Antibody variants against an HdeA/HdeB family protein

The target is an HdeA/HdeB family protein from Methylobacteriaceae: MQTKLIIVLVTLACATLPAEAARLTVDDKASLWPRASATDKIDFSTRMGRAFHTLSPKLDAAYFMRCLEETANIGDTKDLRLEEMVRTCISLVRDEAE

The starting antibody Fv, numbered sequentially along its heavy (H:) and light (L:) chains, with target residues left unprefixed, is: VH: QVQLQQSGPRLVRPSQTLSLTCAISGDSISKRFHEWSWIRQSPSRGLEWLGRTFLSSGWMDDYAVSVKSRITVNPDTSRNQFTLQLNSVTPEDTALYYCARRGFDDDDADNYKFYWGQGTLVTVSS VL: QSALTQPASVSGSPGQSITISCTGTSSNPLDGDFVSWYQQHPDKAPKVLLYETVKVSSGVSSRFSGSKSGNTASLTISGLQAEDQADYHCSSYDEGKLWVFGGGTKLTVL

The predicted pose of the binder on its target:
Amino acid sequence: MQTKLIIVLVTLACATLPAEAARLTVDDKASLWPRASATDKIDFSTRMGRAFHTLSPKLDAAYFMRCLEETANIGDTKDLRLEEMVRTCISLVRDEAE
Amino acid sequence: QVQLQQSGPRLVRPSQTLSLTCAISGDSISKRFHEWSWIRQSPSRGLEWLGRTFLSSGWMDDYAVSVKSRITVNPDTSRNQFTLQLNSVTPEDTALYYCARRGFDDDDADNYKFYWGQGTLVTVSS
Amino acid sequence: QSALTQPASVSGSPGQSITISCTGTSSNPLDGDFVSWYQQHPDKAPKVLLYETVKVSSGVSSRFSGSKSGNTASLTISGLQAEDQADYHCSSYDEGKLWVFGGGTKLTVL
Repeated sequence: MQTKLIIVLVTLACATLPAEAARLTVDDKASLWPRASATDKIDFSTRMGRAFHTLSPKLDAAYFMRCLEETANIGDTKDLRLEEMVRTCISLVRDEAE
Repeated sequence: QVQLQQSGPRLVRPSQTLSLTCAISGDSISKRFHEWSWIRQSPSRGLEWLGRTFLSSGWMDDYAVSVKSRITVNPDTSRNQFTLQLNSVTPEDTALYYCARRGFDDDDADNYKFYWGQGTLVTVSS
Repeated sequence: QSALTQPASVSGSPGQSITISCTGTSSNPLDGDFVSWYQQHPDKAPKVLLYETVKVSSGVSSRFSGSKSGNTASLTISGLQAEDQADYHCSSYDEGKLWVFGGGTKLTVL
């Protein structure tokens, strides 16, 4: 009994080192954004900033974080993907072109 | 393996429209997060970026100031290609024309890719 | 009409290191987030070597490195080889959301 318990504890310790949790991607539902952790939101916004910064200096991690926070909380987003939200954020910067 | 195959005439008369096509294989023009560009090269001016199109909430375009009044870049999603139209050409538009696709693969910002077509030498002459 | 200034030519002997400069203007200073370097052999399309000033593109030799000091970016080629003989271009973002290139630098390997 004690030997089986020790083996189970070692197995549970190994099992508590899971594969890295899946990151937010552009294919995820936009409705996940309000429930995502701050770490996951920062990671996604940083990746979007890096990917699109060459389109405009205004497209950076901070911009995508603000834009997604504002747009994911407004209106009906149940059928949208994060890709569509990102495309909207890019269009808003271009439409605000001074 | 993304490949860009250019086609179009190599001789154009002054005042006519230069039209070039860039066919895309190994990727979709509607694939997110890439820009599709035209660049030209001449001995007198070197490399010149002409314009781009990219898919945002709709298709968006940017053009170099020097050609903005004469240029159009059009995506054709049904044929998986994009075109250059440059109106009212002069001999100063004689150049080697490249199409290009540029951007980071997927949402991995550390995987920058820049694919060029084979180039088309276009001569504008009487 | 190049917005970016490069020397017209540079030369070096095999095994040496050489540096090619790319300088922005006072009205459109270089932004390191947008500086890229390209190698172009005769009759070939340009090939990207570096992006974001220092980042080496996939499949490019570690003999190529980049730096920036103030308004000047530099491409350094160490251990110069005969196949490095080519034209080298820099590019950056201009204030008007336009991509601009330098005039190009012809590298001759002696």

All structures and binding outcomes here are computed rather than measured.

Q: What does H:R102F + H:D110I, both in CDR-H3, do to the starting design?

A: It is expected to hurt. Two charged side chains become hydrophobic, but neither design is placed reliably on the target, so contacts cannot explain the result.

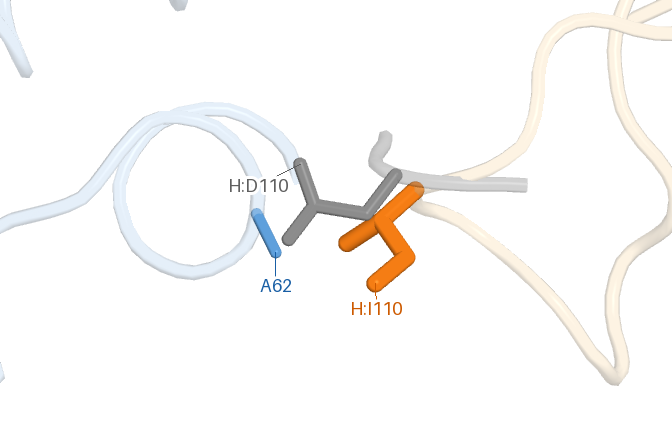
H:D110I is shown near target A62, with the old binder laid onto the new pose, the old side chain gray, the new one orange and target residues blue. The close-ups each come from a single predicted structure, whose polar contacts are dashed; some don't hold up in repeat predictions, and the text doesn't count them.

Q: How does H:R52L + H:L55S in CDR-H2 compare with the start?

A: This variant is less likely to bind, by the model. It gives up a positive charge at one position and a hydrophobic side chain at the other, and its placement remains uncertain.

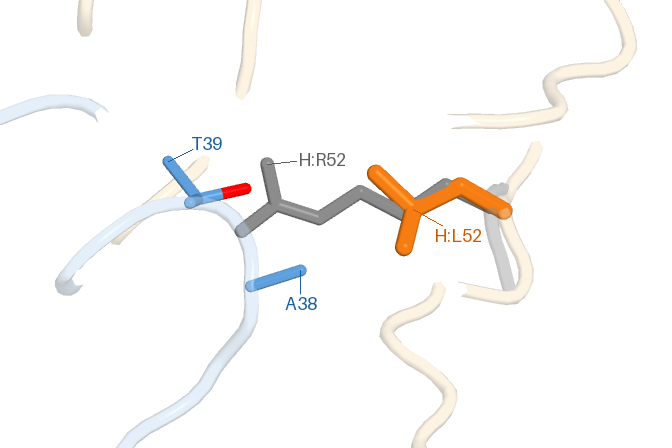
H:R52L appears near target A38 and T39, with the old binder laid onto the new pose.

Q: What is the effect of L:D33N in CDR-L1?

A: It is expected to hurt, so the start remains the running best. An acid becomes a neutral amide of similar size, with no dependable contacts to explain the cost.

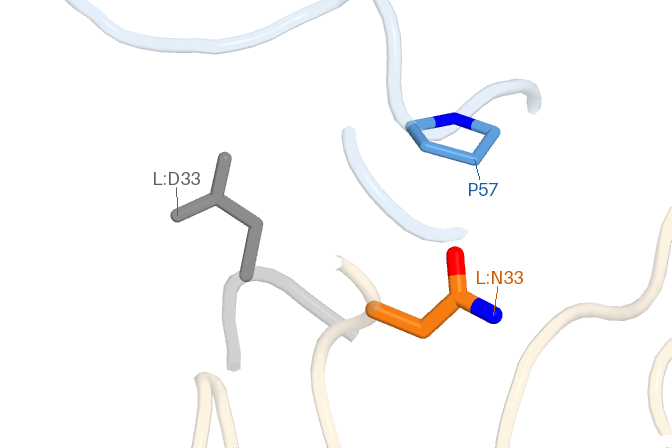
L:D33N appears near target P57, with the old binder laid onto the new pose.

Q: What happens with H:S57L in CDR-H2?

A: The swap is predicted to stabilize the complex and is carried forward. The binder now has a defined placement, with H:L57 against target R87, T88 and S91. Leucine probably covers the nonpolar parts of these helical residues better than a small, polar serine can.

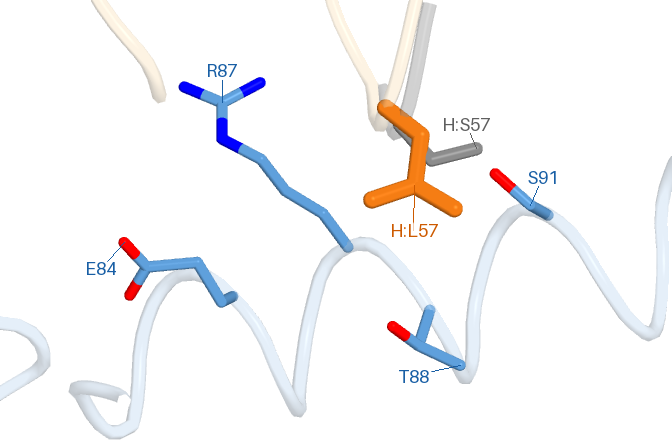
H:S57L is shown with target E84, R87, T88 and S91.

Q: How does H:L55Y + H:A109S, in CDR-H2 and CDR-H3, fare against the running best?

A: It is less likely to bind, by the model. Beforehand, H:L55 rests against target R87 and hydrogen-bonds to it through its own backbone, while H:A109 touches target R50. Afterward, the placement becomes uncertain. Extra bulk or polarity could be responsible, but neither swap is isolated.

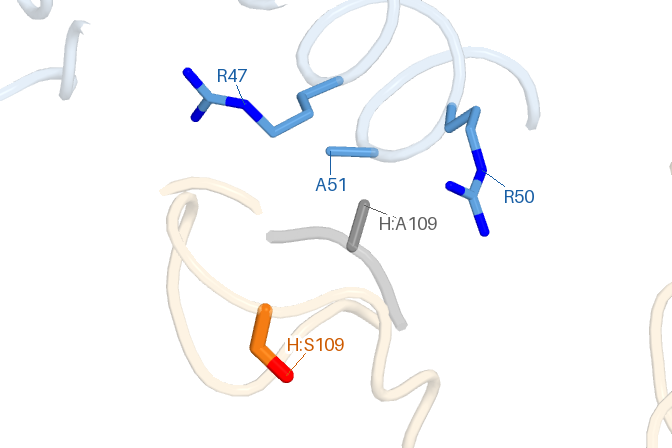
H:A109S is shown with target R47, R50 and A51, with the variant laid onto the earlier pose.

Q: What does L:D33N + L:F34N do in CDR-L1?

A: It is expected to hurt greatly. In the running best, L:D33 grazes target H53 and L:F34 lies against H53 and T54, whereas the variant has no reliable placement. Losing the aromatic ring may matter, though L:D33N was also unfavorable alone in the start.

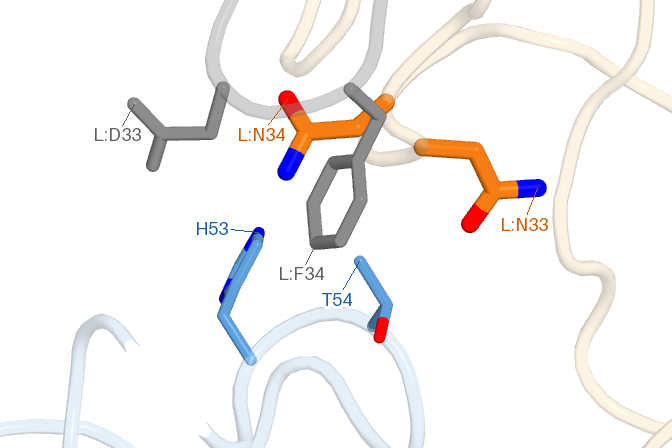
L:D33N + L:F34N is drawn beside target H53 and T54.

Q: What follows from H:R32L in CDR-H1?

A: It is predicted to stabilize the complex greatly and joins H:S57L in the running best. The arginine forms a salt bridge with target E83. Leucine gives up that bridge but still touches E83, and adds V26, F52, V86 and R87. This partly hydrophobic patch apparently rewards nonpolar packing more than charge pairing. Elsewhere, the H:S30 backbone gains a hydrogen bond to target R87 and H:D107 meets V26, while the H:D61 backbone loses its bond to R94.

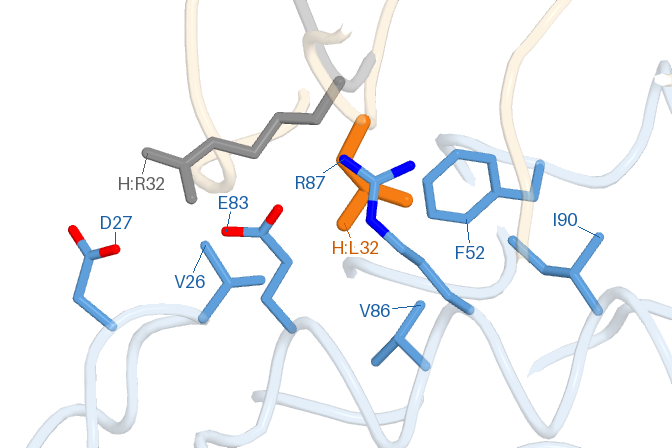
H:R32L is shown among target V26, F52, E83, V86 and R87.

Q: What does L:K55W in CDR-L2 change?

A: It is expected to make little difference and is not kept. The lysine sits near the like charge of target R50, while tryptophan makes no lasting contact. Any relief of repulsion may be offset by L:F34 losing touch with target T54.

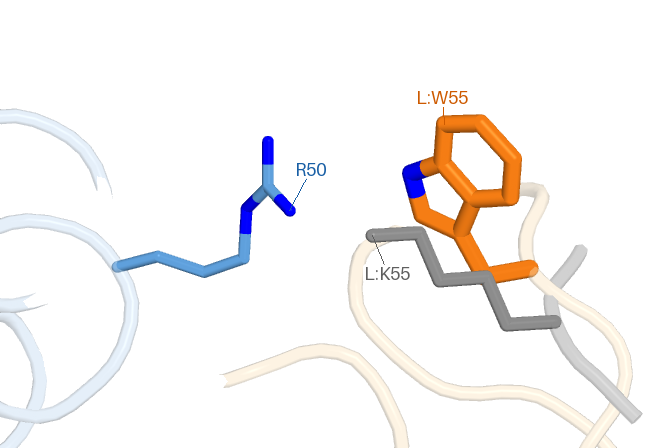
L:K55W is drawn with target R50.

Q: How does H:R52H + H:L55F in CDR-H2 fare?

A: The pair is predicted to destabilize the complex. H:R52 hydrogen-bonds to the backbone of target T54 and lies against target L55, whereas histidine only brushes the latter. H:F55 keeps the leucine's contacts with target R87. The shorter reach at H:52 is a plausible cause, though the swaps are not separated.

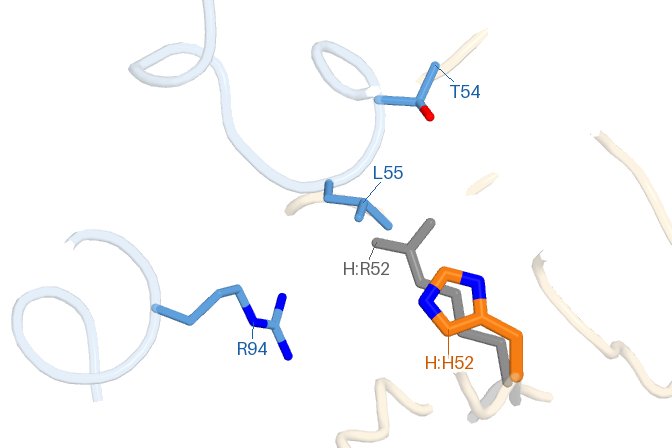
H:R52H is shown with target T54, L55 and R94.

Q: What is the result of H:D107L in CDR-H3?

A: The variant is far less likely to bind, by the model. Aspartate touches target T25 and V26, hydrogen-bonds to the V26 backbone, and holds R47 through a salt bridge and a bond from its own backbone. Leucine trades these for contact with target M48 and A51. That packing seems a poor substitute for the polar network, even with H:D108 now bridging to R47.

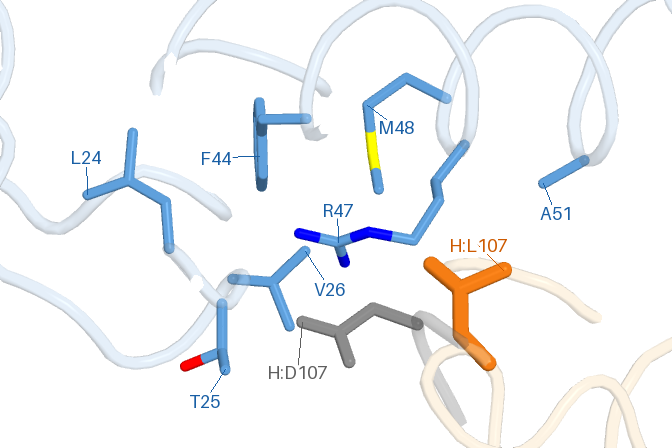
H:D107L appears with target T25, V26, R47, M48 and A51.

Q: What does H:F54W do in CDR-H2?

A: It is expected to hurt considerably. Phenylalanine contacts target L55 and R94, and tryptophan exchanges R94 for I90. H:M60 also loses target S91, and L:W99 loses T54, suggesting that the larger ring disturbs the surrounding fit.

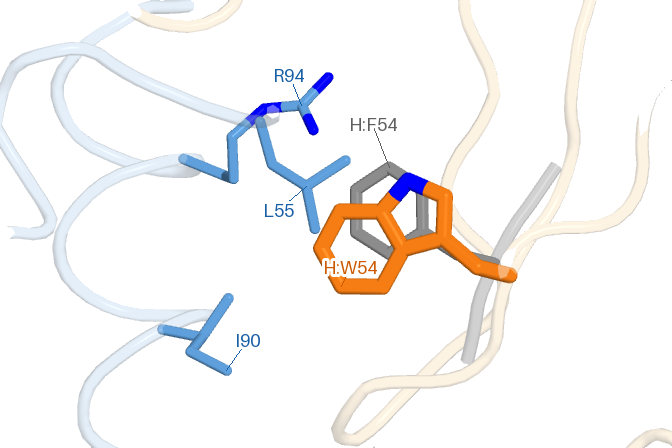
H:F54W is drawn with target L55, I90 and R94.

Q: What about H:R52S + H:D107W, in CDR-H2 and CDR-H3?

A: This variant is predicted to destabilize the complex strongly. Serine keeps none of the arginine's contacts with target T54 and L55. Tryptophan spreads over target L24, T25, F44, R47 and M48, but lacks the aspartate's hydrogen bonds and salt bridge. Either loss could contribute.

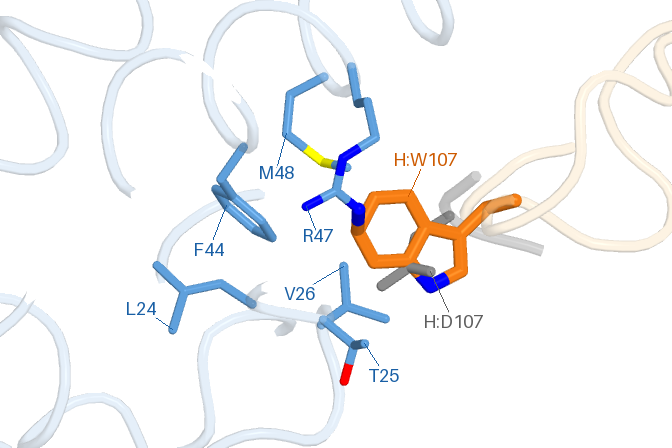
H:D107W is shown among target L24, T25, V26, F44, R47 and M48.

Q: How does H:L55W in CDR-H2 compare with the running best?

A: It is much less likely to bind, by the model. The backbone hydrogen bond to target R87 survives, but the packing against that residue disappears. Leucine probably fits along the arginine's carbon chain in a way the bulky indole cannot.

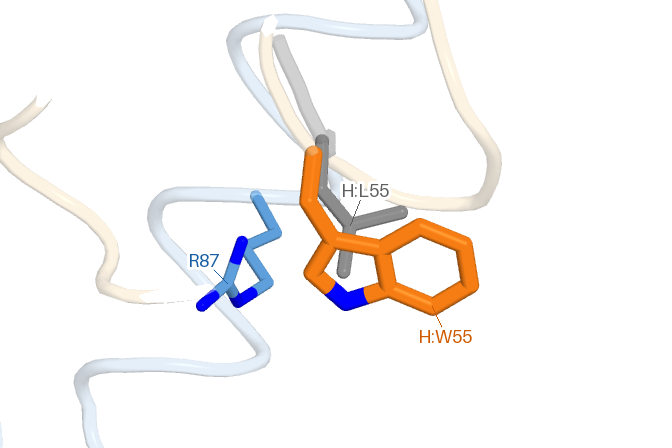
H:L55W appears beside target R87.

Q: What is the effect of H:E35M in CDR-H1?

A: It is expected to hurt badly. Glutamate only skims target T54 and L55, yet with methionine the placement becomes uncertain. Such light contacts do not explain the loss, though the acid may help position nearby binder side chains.

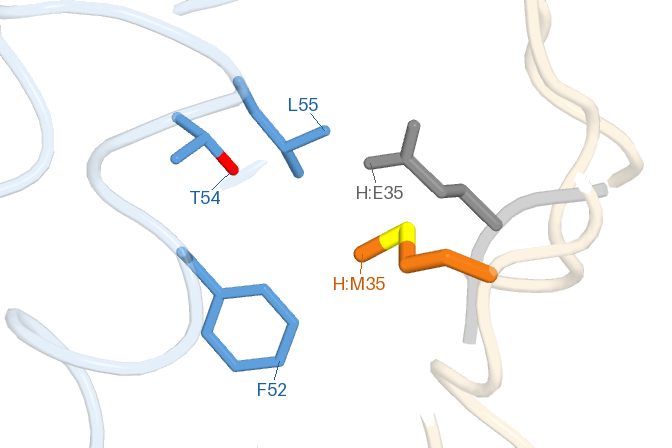
H:E35M is shown with target F52, T54 and L55.

Q: What happens with H:K31N + L:K55W, in CDR-H1 and CDR-L2?

A: The pair is expected to help, and both swaps enter the running best. Position H:31 grazes target R87 before and after, while L:W55 removes the charge near target R50 without forming a steady contact. H:R102 gains target T54 and H:F104 gains R50, as L:F34 and L:W99 lose T54. Less positive charge near target arginines may be the benefit. Since L:K55W alone changes little, the gain seems to need H:K31N, by itself or in combination.

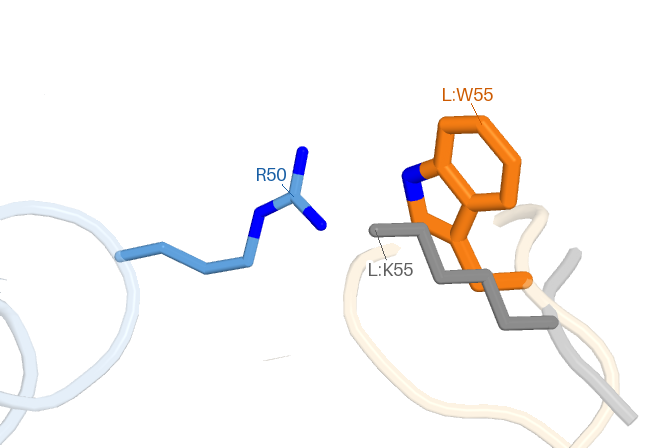
L:K55W is shown beside target R50.

Q: What does H:R52L in CDR-H2 do on its own?

A: It is predicted to destabilize the complex markedly. Leucine loses the hydrogen bond to the target T54 backbone and the contact with target L55. New bonds from H:S56 to the target backbone at R87 and S91 apparently do not compensate.

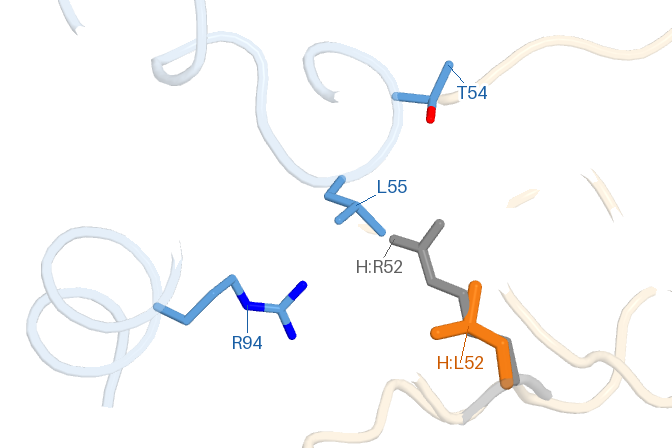
H:R52L is drawn with target T54, L55 and R94.

Q: And H:R52T at the same position?

A: It is expected to hurt. Threonine is polar but makes no sustained target contact. Arginine's reach and backbone bond seem to outweigh any repulsion from nearby target R94.

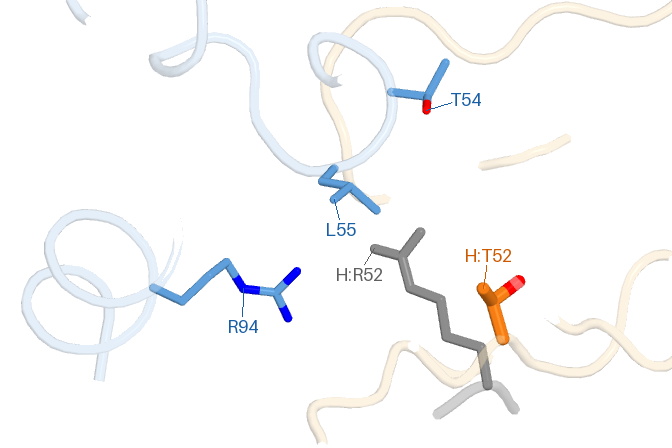
H:R52T appears with target T54, L55 and R94.

Q: How does L:E52L in CDR-L2 fare?

A: It is far less likely to bind, by the model. Both side chains lie against target H53, so that contact does not explain the drop. Elsewhere, H:S56 loses target I90, H:R102 loses T54 and L:E95 loses P57, which suggests a wider shift in fit.

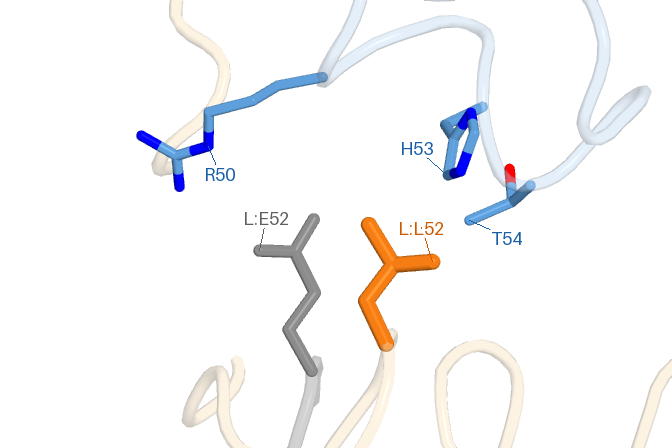
L:E52L is shown with target R50, H53 and T54.

The best design overall, far more likely than the start to bind by the model, carries H:K31N + H:R32L + H:S57L + L:K55W: VH: QVQLQQSGPRLVRPSQTLSLTCAISGDSISNLFHEWSWIRQSPSRGLEWLGRTFLSLGWMDDYAVSVKSRITVNPDTSRNQFTLQLNSVTPEDTALYYCARRGFDDDDADNYKFYWGQGTLVTVSS VL: QSALTQPASVSGSPGQSITISCTGTSSNPLDGDFVSWYQQHPDKAPKVLLYETVWVSSGVSSRFSGSKSGNTASLTISGLQAEDQADYHCSSYDEGKLWVFGGGTKLTVL

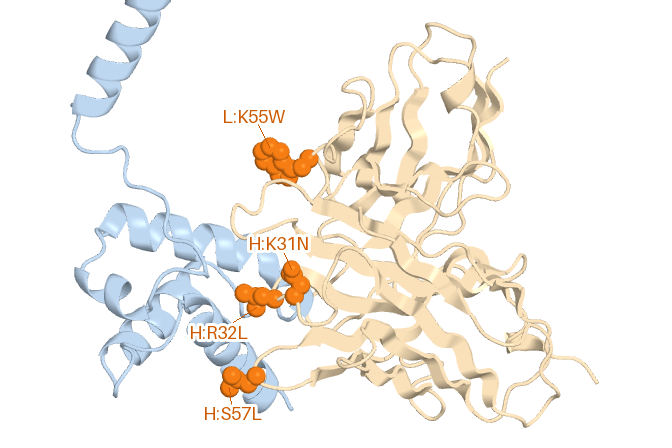
The final complex is shown with the target pale blue, the binder pale orange and the side chains that differ from the start as orange spheres.

Against this target, the predictions favor medium-sized hydrophobic side chains around the helix bearing R87: leucine at H:32 against target V26, F52 and V86, and at H:55 and H:57 along R87. Phenylalanine suits H:54, against target L55 and R94. They also favor keeping polar contacts, with H:R52 bonded to the target T54 backbone, H:E35 to T54, and H:D107 to V26 and R47, along with glutamate at L:52 beside target H53.

The predictions disfavor tryptophan at H:54 or H:55, shorter side chains at H:52, and hydrophobic replacements for the acids at H:35, H:107 and L:52. Arginine at H:32 is best avoided despite its salt bridge, as, more tentatively, is keeping lysine at both H:31 and L:55 near the target's arginines.